# Mutating an antibody Fv against pyocin activator protein PrtN

The target was pyocin activator protein PrtN from an unclassified Bradyrhizobium, possibly a single domain of it: MSNPELPDFLKGKIVCSPEDGMRAINAKRTKFYEILNAGELQSYMDGSRRQIVVASLVDYVRRRLDAGKSKAA

The starting Fv, numbered sequentially along each chain: VH: QVQLVQSGAEVKKPGASVKVSCRASGYSIIKHVTSWVRQAPGQGLEWMGWINALLDDTDYSQKLQGRVTMTTDTSTNTVYMELRTLQSDDTAVYYCARSQNKLLITSPSDIIMVWGQGTTVTVSS VL: DVVMTQSPLSLPVTLGQPASISCRSSQSLVDSGGYNYLNWFQQGPGQSPRRLIYKASNRDSGVPDRFSGSGSGTDFTLKISRVEAEDVGVYYCMQDLEYPQTFGGGTKVEIK

The predicted pose of the binder on its target:
Amino acid sequence: MSNPELPDFLKGKIVCSPEDGMRAINAKRTKFYEILNAGELQSYMDGSRRQIVVASLVDYVRRRLDAGKSKAA
Amino acid sequence: QVQLVQSGAEVKKPGASVKVSCRASGYSIIKHVTSWVRQAPGQGLEWMGWINALLDDTDYSQKLQGRVTMTTDTSTNTVYMELRTLQSDDTAVYYCARSQNKLLITSPSDIIMVWGQGTTVTVSS
Amino acid sequence: DVVMTQSPLSLPVTLGQPASISCRSSQSLVDSGGYNYLNWFQQGPGQSPRRLIYKASNRDSGVPDRFSGSGSGTDFTLKISRVEAEDVGVYYCMQDLEYPQTFGGGTKVEIK
Repeated sequence: MSNPELPDFLKGKIVCSPEDGMRAINAKRTKFYEILNAGELQSYMDGSRRQIVVASLVDYVRRRLDAGKSKAA
Repeated sequence: QVQLVQSGAEVKKPGASVKVSCRASGYSIIKHVTSWVRQAPGQGLEWMGWINALLDDTDYSQKLQGRVTMTTDTSTNTVYMELRTLQSDDTAVYYCARSQNKLLITSPSDIIMVWGQGTTVTVSS
Repeated sequence: DVVMTQSPLSLPVTLGQPASISCRSSQSLVDSGGYNYLNWFQQGPGQSPRRLIYKASNRDSGVPDRFSGSGSGTDFTLKISRVEAEDVGVYYCMQDLEYPQTFGGGTKVEIK
């Protein structure tokens, strides 16, 4: 099963800002925080800044793609 | 190969609604963001909004917020745009377009932006 | 919203001569990875728009090499090195860094 590719601006990064995360999955702010607060992504606080674990974005997208394939089948 | 085919032209009266369909072939609508763009006669392109079927998420231009709804039907691989409370200045050609999904880039063909043929909507009394 | 400003609005060009179209954004289009999210589209008479350039300088598949894009940050340029009759139409820049994605007002290229 092929994994989603990271956009160029995230290649080589372990963490990113919430804003970069929103851009990476094409989510508006309300939807992104809905996903985050549901525990679908890994994050932590670095001082006052929230950092999103990039690998968790990839895992989330992969899970959504797999669910979509099951529905289409 | 990759193709977007839109529903036919519509003539509407002020106050009515229109729902334009956009059927995708050659790819799955869940893998790409679909955008809607309109063009009034003799005018430039106006972005209306987008729908991300993977996330079940939408975003609409501020001008159209409250009057537009975008939905999908994954079983028919079709995206819909509904514009309500039509006015004469909504007369335009309406396009759907496949945008590159930045996280879901899976192949070189995913960077190609494909447009539907357009749907003319005329709003007149 | 990011405002995209194009100039000129109308560009009559002699066949075989170069053409240059400017696009300015109200804010930087550079992402954290250094990529510029600026696209150029061409719309022929009665046609759907066609993408020419993505990420400021990359030609889309099948686009002739007489088309080139350049620029960074807030200032971008589309050049046609030698205008041909088939290049007549309206050209639009578009940013896709920030929501909502927004277009410039268009530049009409015509043969004089």

All structures and binding changes here were predicted by computer, not measured.

## H:Asp57→His, H:Lys102→Met and H:Leu103→Tyr

In CDR-H2, H:Asp57 formed a salt bridge and a backbone hydrogen bond with target Lys28 (H: and L: mark heavy and light chains; unprefixed residues are the target's). In CDR-H3, H:Lys102 only grazed the target, while H:Leu103 packed against Leu6, Ala24, Ile25 and Val61. The computed verdict was strongly unfavorable.

Histidine lost the salt bridge, although H:Asp59 picked one up. Tyrosine lost Leu6 and a backbone hydrogen bond to Ala24, perhaps because its ring fitted poorly. Methionine remained peripheral.

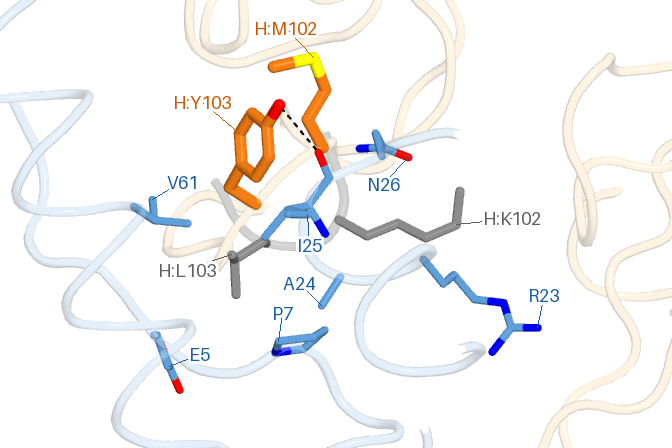
H:Leu103→Tyr and H:Lys102→Met near Ala24, Ile25 and Val61, with old side chains gray, new ones orange and target residues blue. Each close-up shows one of several predicted models, with close polar atoms joined by dashes; the discussion ignores those that don't recur across predictions.

## H:Ile30→Thr, H:Asp57→Gly and H:Leu104→Val

H:Ile30 brushed Gly68, H:Asp57 held Lys28, and H:Leu104 rested on helical Val61 and Leu65. These mutations made the Fv a much weaker predicted binder.

No reliable pose emerged. All three shortened side chains, so lost contact is plausible but could not be located.

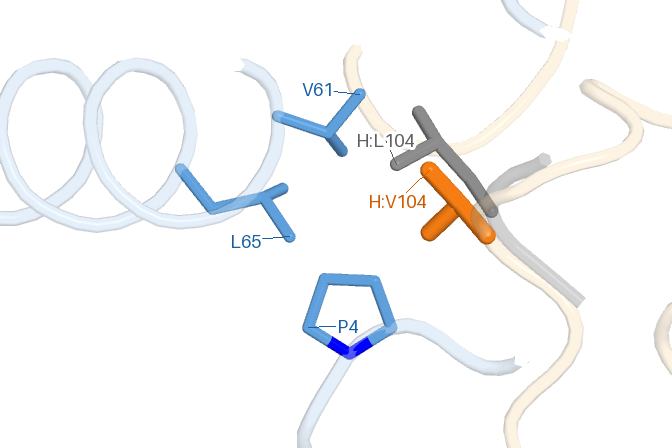
H:Leu104→Val with Pro4, Val61 and Leu65.

## H:Trp50→Arg

H:Trp50, in CDR-H2, lay against Ala27 in a target loop. The predicted outlook was positive, and this variant became the baseline.

Arginine hydrogen-bonded to both the backbone and side chain of Asn26. Its long, flexible hydrogen-bond donor probably suited this polar loop better than an aromatic ring did.

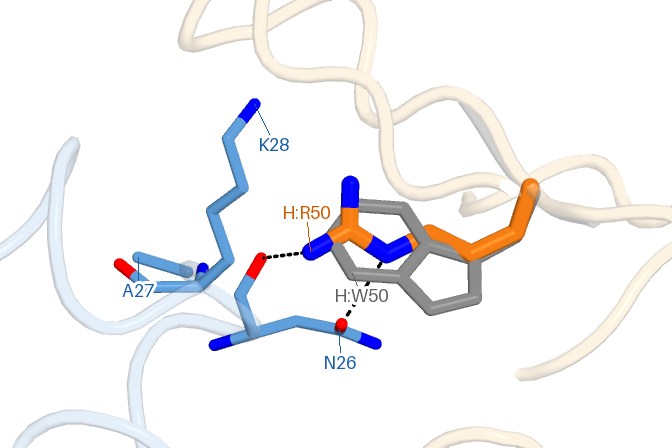
H:Trp50→Arg beside Asn26, Ala27 and Lys28.

## H:Val33→Ala, H:Thr58→Arg and L:Gly33→Ala

H:Val33 packed on Asn26, the H:Thr58 backbone bonded to Lys28, and L:Gly33 skimmed Phe9. Modelled binding dropped sharply.

L:Ala33 gained packing on Phe9, but both heavy-chain positions nearly lost contact, and CDR-H2 shed backbone bonds to Ile25 and Lys28. A smaller residue beside Asn26 and a positive charge near Lys28 could each have loosened the grip.

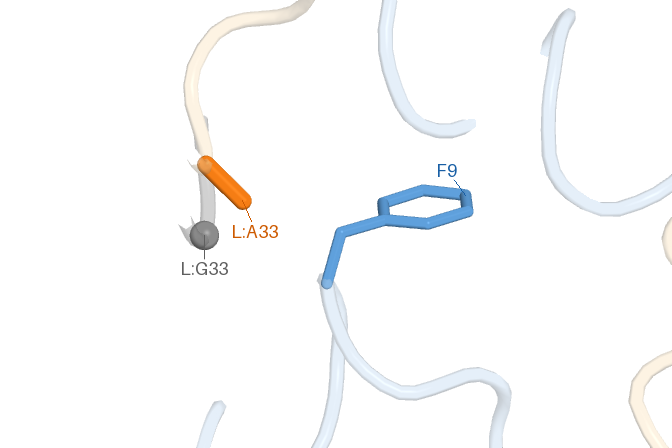
L:Gly33→Ala beside Phe9.

## H:Arg50→Phe and L:Asp31→Trp

H:Arg50 bonded to Asn26, and L:Asp31 in CDR-L1 touched Phe9. With both replaced, predicted binding was weaker than the baseline's.

Tryptophan reached Glu19, Asp20 and Arg23, but phenylalanine made no stable contact. Its ring cannot replace arginine's hydrogen bonds, a loss that may have outweighed the light chain's gains.

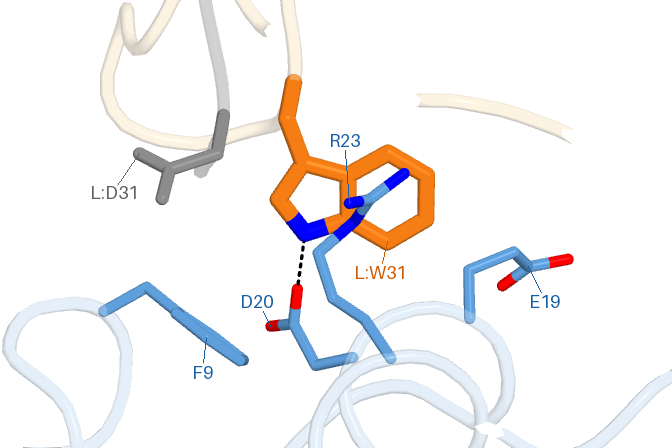
L:Asp31→Trp with Phe9, Glu19, Asp20 and Arg23.

## H:Lys102→Leu and L:Tyr99→His

H:Lys102 now lay against Pro7 and Phe9 in the target's N-terminal loop, and L:Tyr99 in CDR-L3 hydrogen-bonded to Asn26. Predicted affinity went up, and both mutations joined the baseline.

Leucine kept that packing and added Arg23, while histidine had no lasting contact. Removing a charge from nonpolar surroundings may have helped, though neither mutation was tested alone.

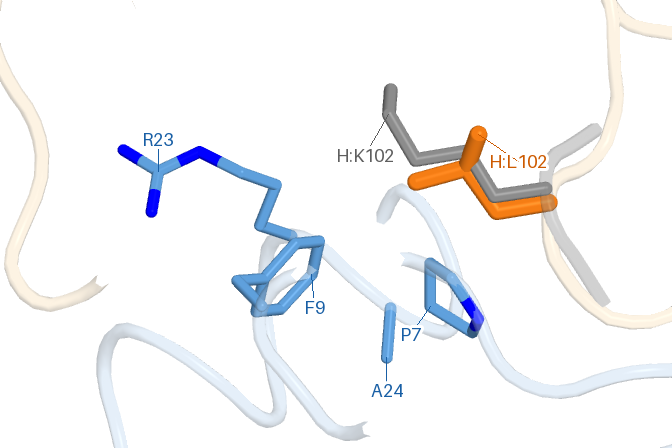
H:Lys102→Leu with Pro7, Phe9, Arg23 and Ala24.

## H:Leu55→Asn and H:Asp56→Glu

H:Leu55 nestled against Ile25, Ala27 and Tyr60, while H:Asp56 only skirted Lys31 and Arg64. The computed effect on binding was unfavorable.

Asparagine bonded to the Ile25 backbone but gave up the packing, and glutamate merely brushed Lys71. The salt bridge from L:Lys55 to Asp8 also disappeared. A polar amide probably served this hydrophobic patch poorly.

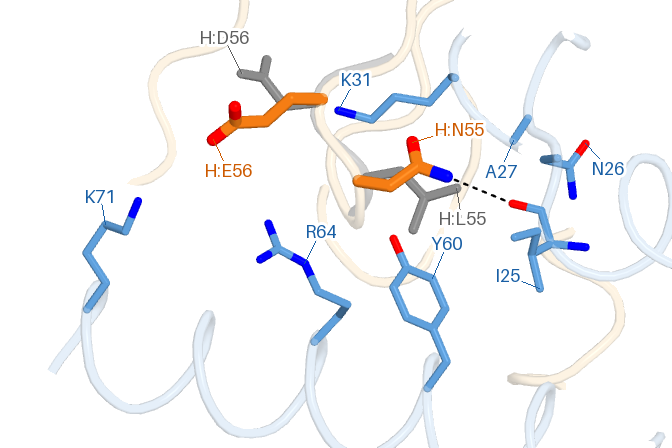
H:Leu55→Asn and H:Asp56→Glu near Ile25, Lys31, Tyr60, Arg64 and Lys71.

## H:Asp57→Asn and H:Leu103→Ile

H:Asp57 paired with Lys28, and H:Leu103 sat among Pro7, Ala24, Leu57, Val58 and Val61. This pair left the Fv far less potent in the prediction.

Asparagine lost Lys28, isoleucine lost the helix bearing Leu57, Val58 and Val61, and H:Arg50 let go of Asn26. Even conservative swaps can matter: asparagine lacks the charge, and isoleucine branches closer to the backbone.

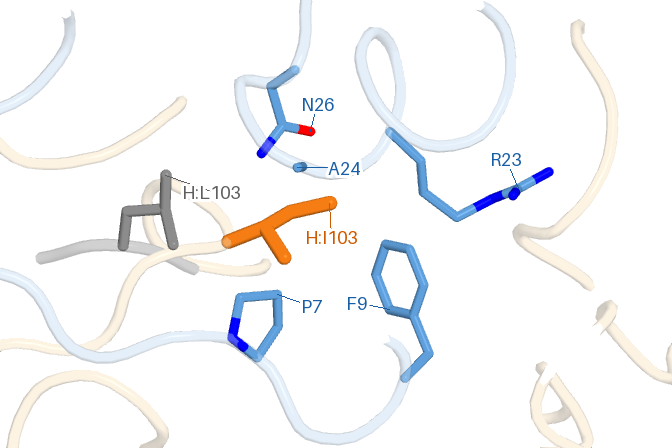
H:Leu103→Ile near Pro7, Phe9 and Ala24, with the old binder overlaid on the new pose.

## H:Arg50→Trp, H:Ile105→Val and L:Tyr35→Phe

H:Arg50 bonded to Asn26, H:Ile105 grazed Pro4 and Glu5, and L:Tyr35 covered Asp8 and Phe9. The modelled outlook was negative.

Valine gained a backbone bond to Glu5, while phenylalanine lost Phe9. Tryptophan packed on Asn26 and Ala27 without hydrogen bonding, consistent with the earlier preference for arginine.

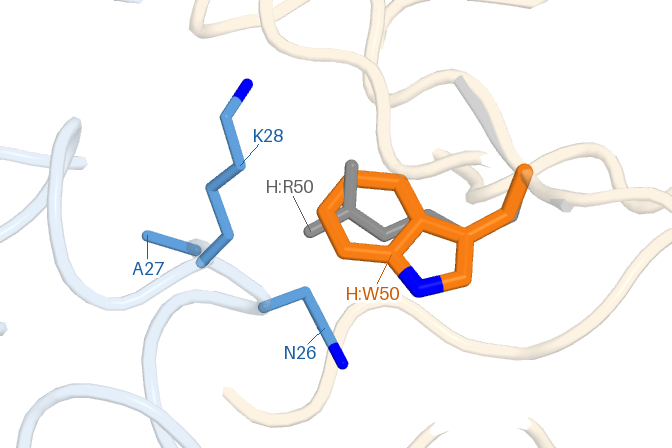
H:Arg50→Trp beside Asn26, Ala27 and Lys28.

## H:Thr58→Asp

H:Thr58 bonded to Lys28 through its backbone. Predicted binding held roughly steady, and the baseline kept threonine.

Aspartate preserved that bond and added a salt bridge to Lys28. The bridge may have offered little because H:Asp57 already paired with this lysine.

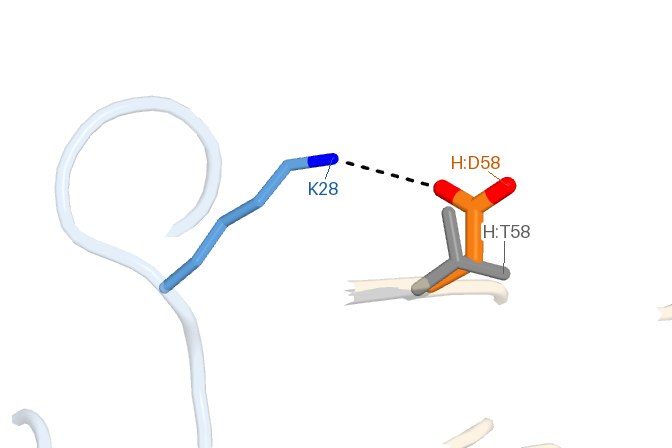
H:Thr58→Asp beside Lys28.

## H:Lys31→Leu, H:Leu102→Met and L:Tyr35→Arg

H:Lys31 in CDR-H1 brushed Leu65, H:Leu102 packed on Pro7, Phe9 and Arg23, and L:Tyr35 lay on Asp8 and Phe9. With these mutations, computed binding was far below the baseline's.

H:Leu31 stayed marginal, methionine only grazed Ala24, and arginine kept just Phe9. L:Lys55 also lost Asp8, suggesting a wider loosening along the N-terminal loop.

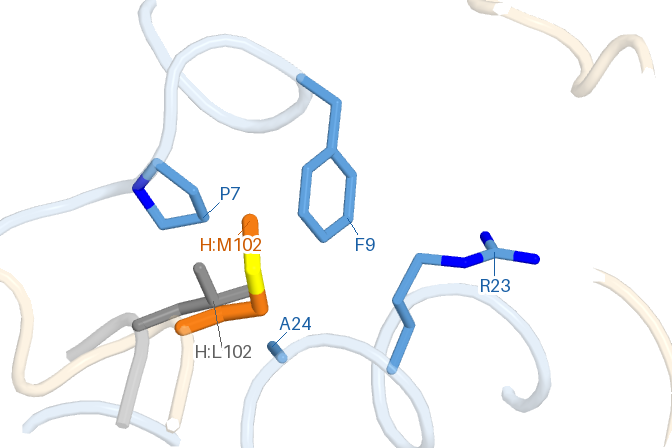
H:Leu102→Met with Pro7, Phe9, Arg23 and Ala24.

## H:Leu55→Pro, H:Asp57→Val and H:Thr58→Ile

These CDR-H2 residues held the stretch from Ile25 to Lys31, partly through backbone hydrogen bonds. Predicted affinity fell steeply.

The complex could not be modelled with confidence. Proline restricts the backbone and lacks an amide hydrogen, while valine cannot pair with lysine, so either might have disrupted the loop's fit.

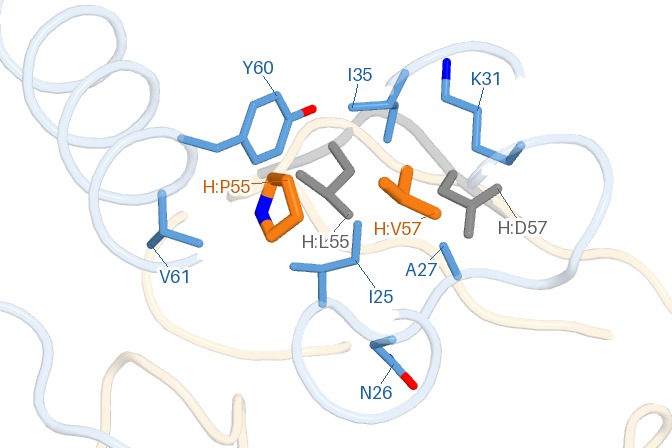
H:Leu55→Pro and H:Asp57→Val near Ile25, Ala27, Lys31 and Tyr60.

## H:Leu55→Phe and L:Lys55→Glu

H:Leu55 packed on Ile25, Ala27 and Tyr60 and bonded to Lys31 through its backbone. L:Lys55, in CDR-L2, formed a salt bridge with Asp8. The prediction was strongly unfavorable.

Phenylalanine still packed but lost Ala27 and the backbone bond. Glutamate placed a negative charge next to Asp8, and repulsion probably contributed.

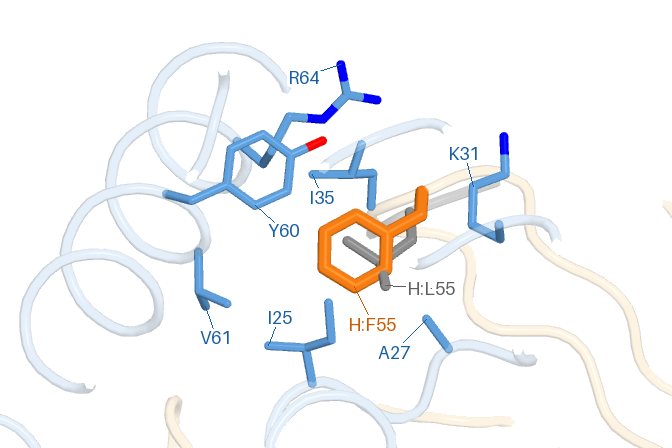
H:Leu55→Phe among Ile25, Ala27, Lys31, Tyr60 and Arg64.

## H:Lys31→Arg, H:Asn101→Ile and H:Ile112→Glu

H:Lys31 skimmed Leu65, H:Asn101 brushed Ile25 and Asn26, and H:Ile112 had no consistent contact. The changes made the Fv a stronger predicted binder, and all entered the baseline.

None of the new side chains engaged the target closely. Elsewhere, H:Leu55 reached Ile35 and H:Gln100 bonded to the Arg23 backbone, while H:Asp57 lost its salt bridge and H:Leu102 left Pro7 and Phe9. The loops may have resettled, but the contacts do not clearly explain the gain.

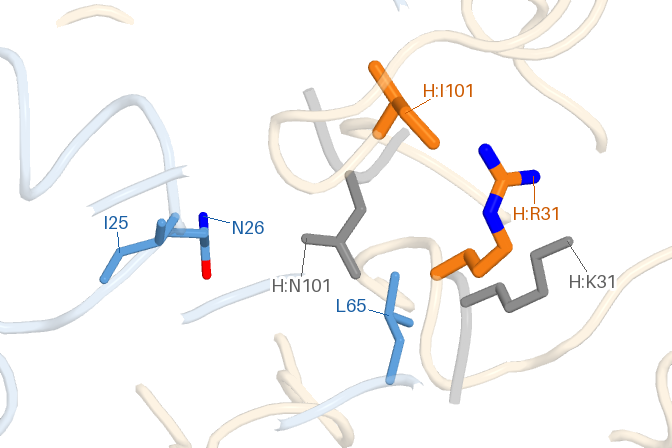
H:Asn101→Ile and H:Lys31→Arg with Ile25, Asn26 and Leu65.

## H:Leu54→Val, H:Asp59→Lys and H:Leu103→Met

H:Leu54 packed on Val61, Arg64 and Leu65, H:Asp59 touched Lys28, and H:Leu103 occupied its hydrophobic site between Leu6 and Val61. The computed outlook was strongly negative.

Valine lost packing on Val61 and Arg64, and lysine brought a like charge to Lys28. Methionine kept most of leucine's contacts, so the other mutations may have mattered more, though none was isolated.

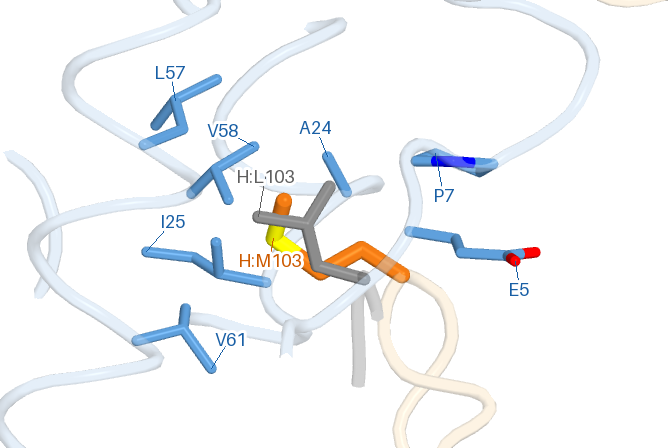
H:Leu103→Met among Pro7, Ala24, Ile25, Leu57, Val58 and Val61.

## The resulting design

The best design carried H:Lys31→Arg, H:Trp50→Arg, H:Asn101→Ile, H:Lys102→Leu, H:Ile112→Glu and L:Tyr99→His. Its interface was confidently modelled, and its predicted binding far exceeded the starting Fv's.

Its sequence: VH: QVQLVQSGAEVKKPGASVKVSCRASGYSIIRHVTSWVRQAPGQGLEWMGRINALLDDTDYSQKLQGRVTMTTDTSTNTVYMELRTLQSDDTAVYYCARSQILLLITSPSDIEMVWGQGTTVTVSS VL: DVVMTQSPLSLPVTLGQPASISCRSSQSLVDSGGYNYLNWFQQGPGQSPRRLIYKASNRDSGVPDRFSGSGSGTDFTLKISRVEAEDVGVYYCMQDLEHPQTFGGGTKVEIK

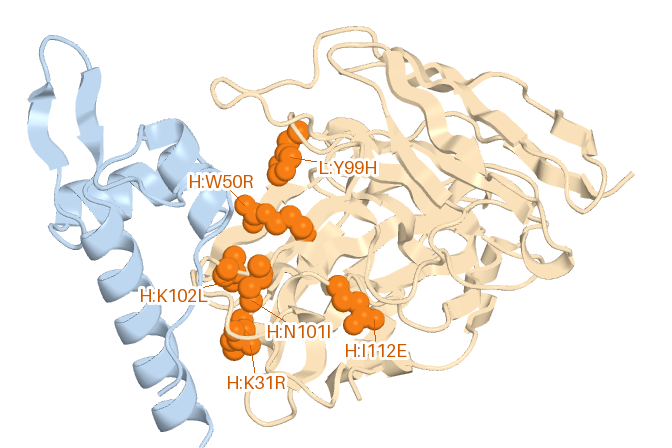
The final complex, with the target pale blue, the binder pale orange and side chains that differ from the start as orange spheres.

## What the predictions favored against PrtN

The loop from Asn26 to Lys28 favored polar partners. The clearest case was arginine over aromatic rings at H:50, the only gain traced to a single mutation. H:Asn52 and H:Asp57 bonded to the target backbone along this stretch. Every variant replacing H:Asp57 fared far worse, although its salt bridge proved dispensable, and an extra acid at H:58 added nothing evident.

The hydrophobic surfaces favored leucine: H:Leu54 and H:Leu104 against the helix around Val61, H:Leu55 against Ile25, Ile35 and Tyr60, and H:Leu103 between Pro7, Ala24 and Val58. Variants replacing these all lost ground, as did those with methionine at H:102. The N-terminal loop appeared to suit L:Tyr35 on Asp8 and Phe9, with a positive L:Lys55 opposite Asp8.

The predictions argued against shrinking or reshaping those leucines, putting proline at H:55, and placing positive charge beside Lys28 or negative charge beside Asp8. These cautions came from combined mutations, so each remains tentative.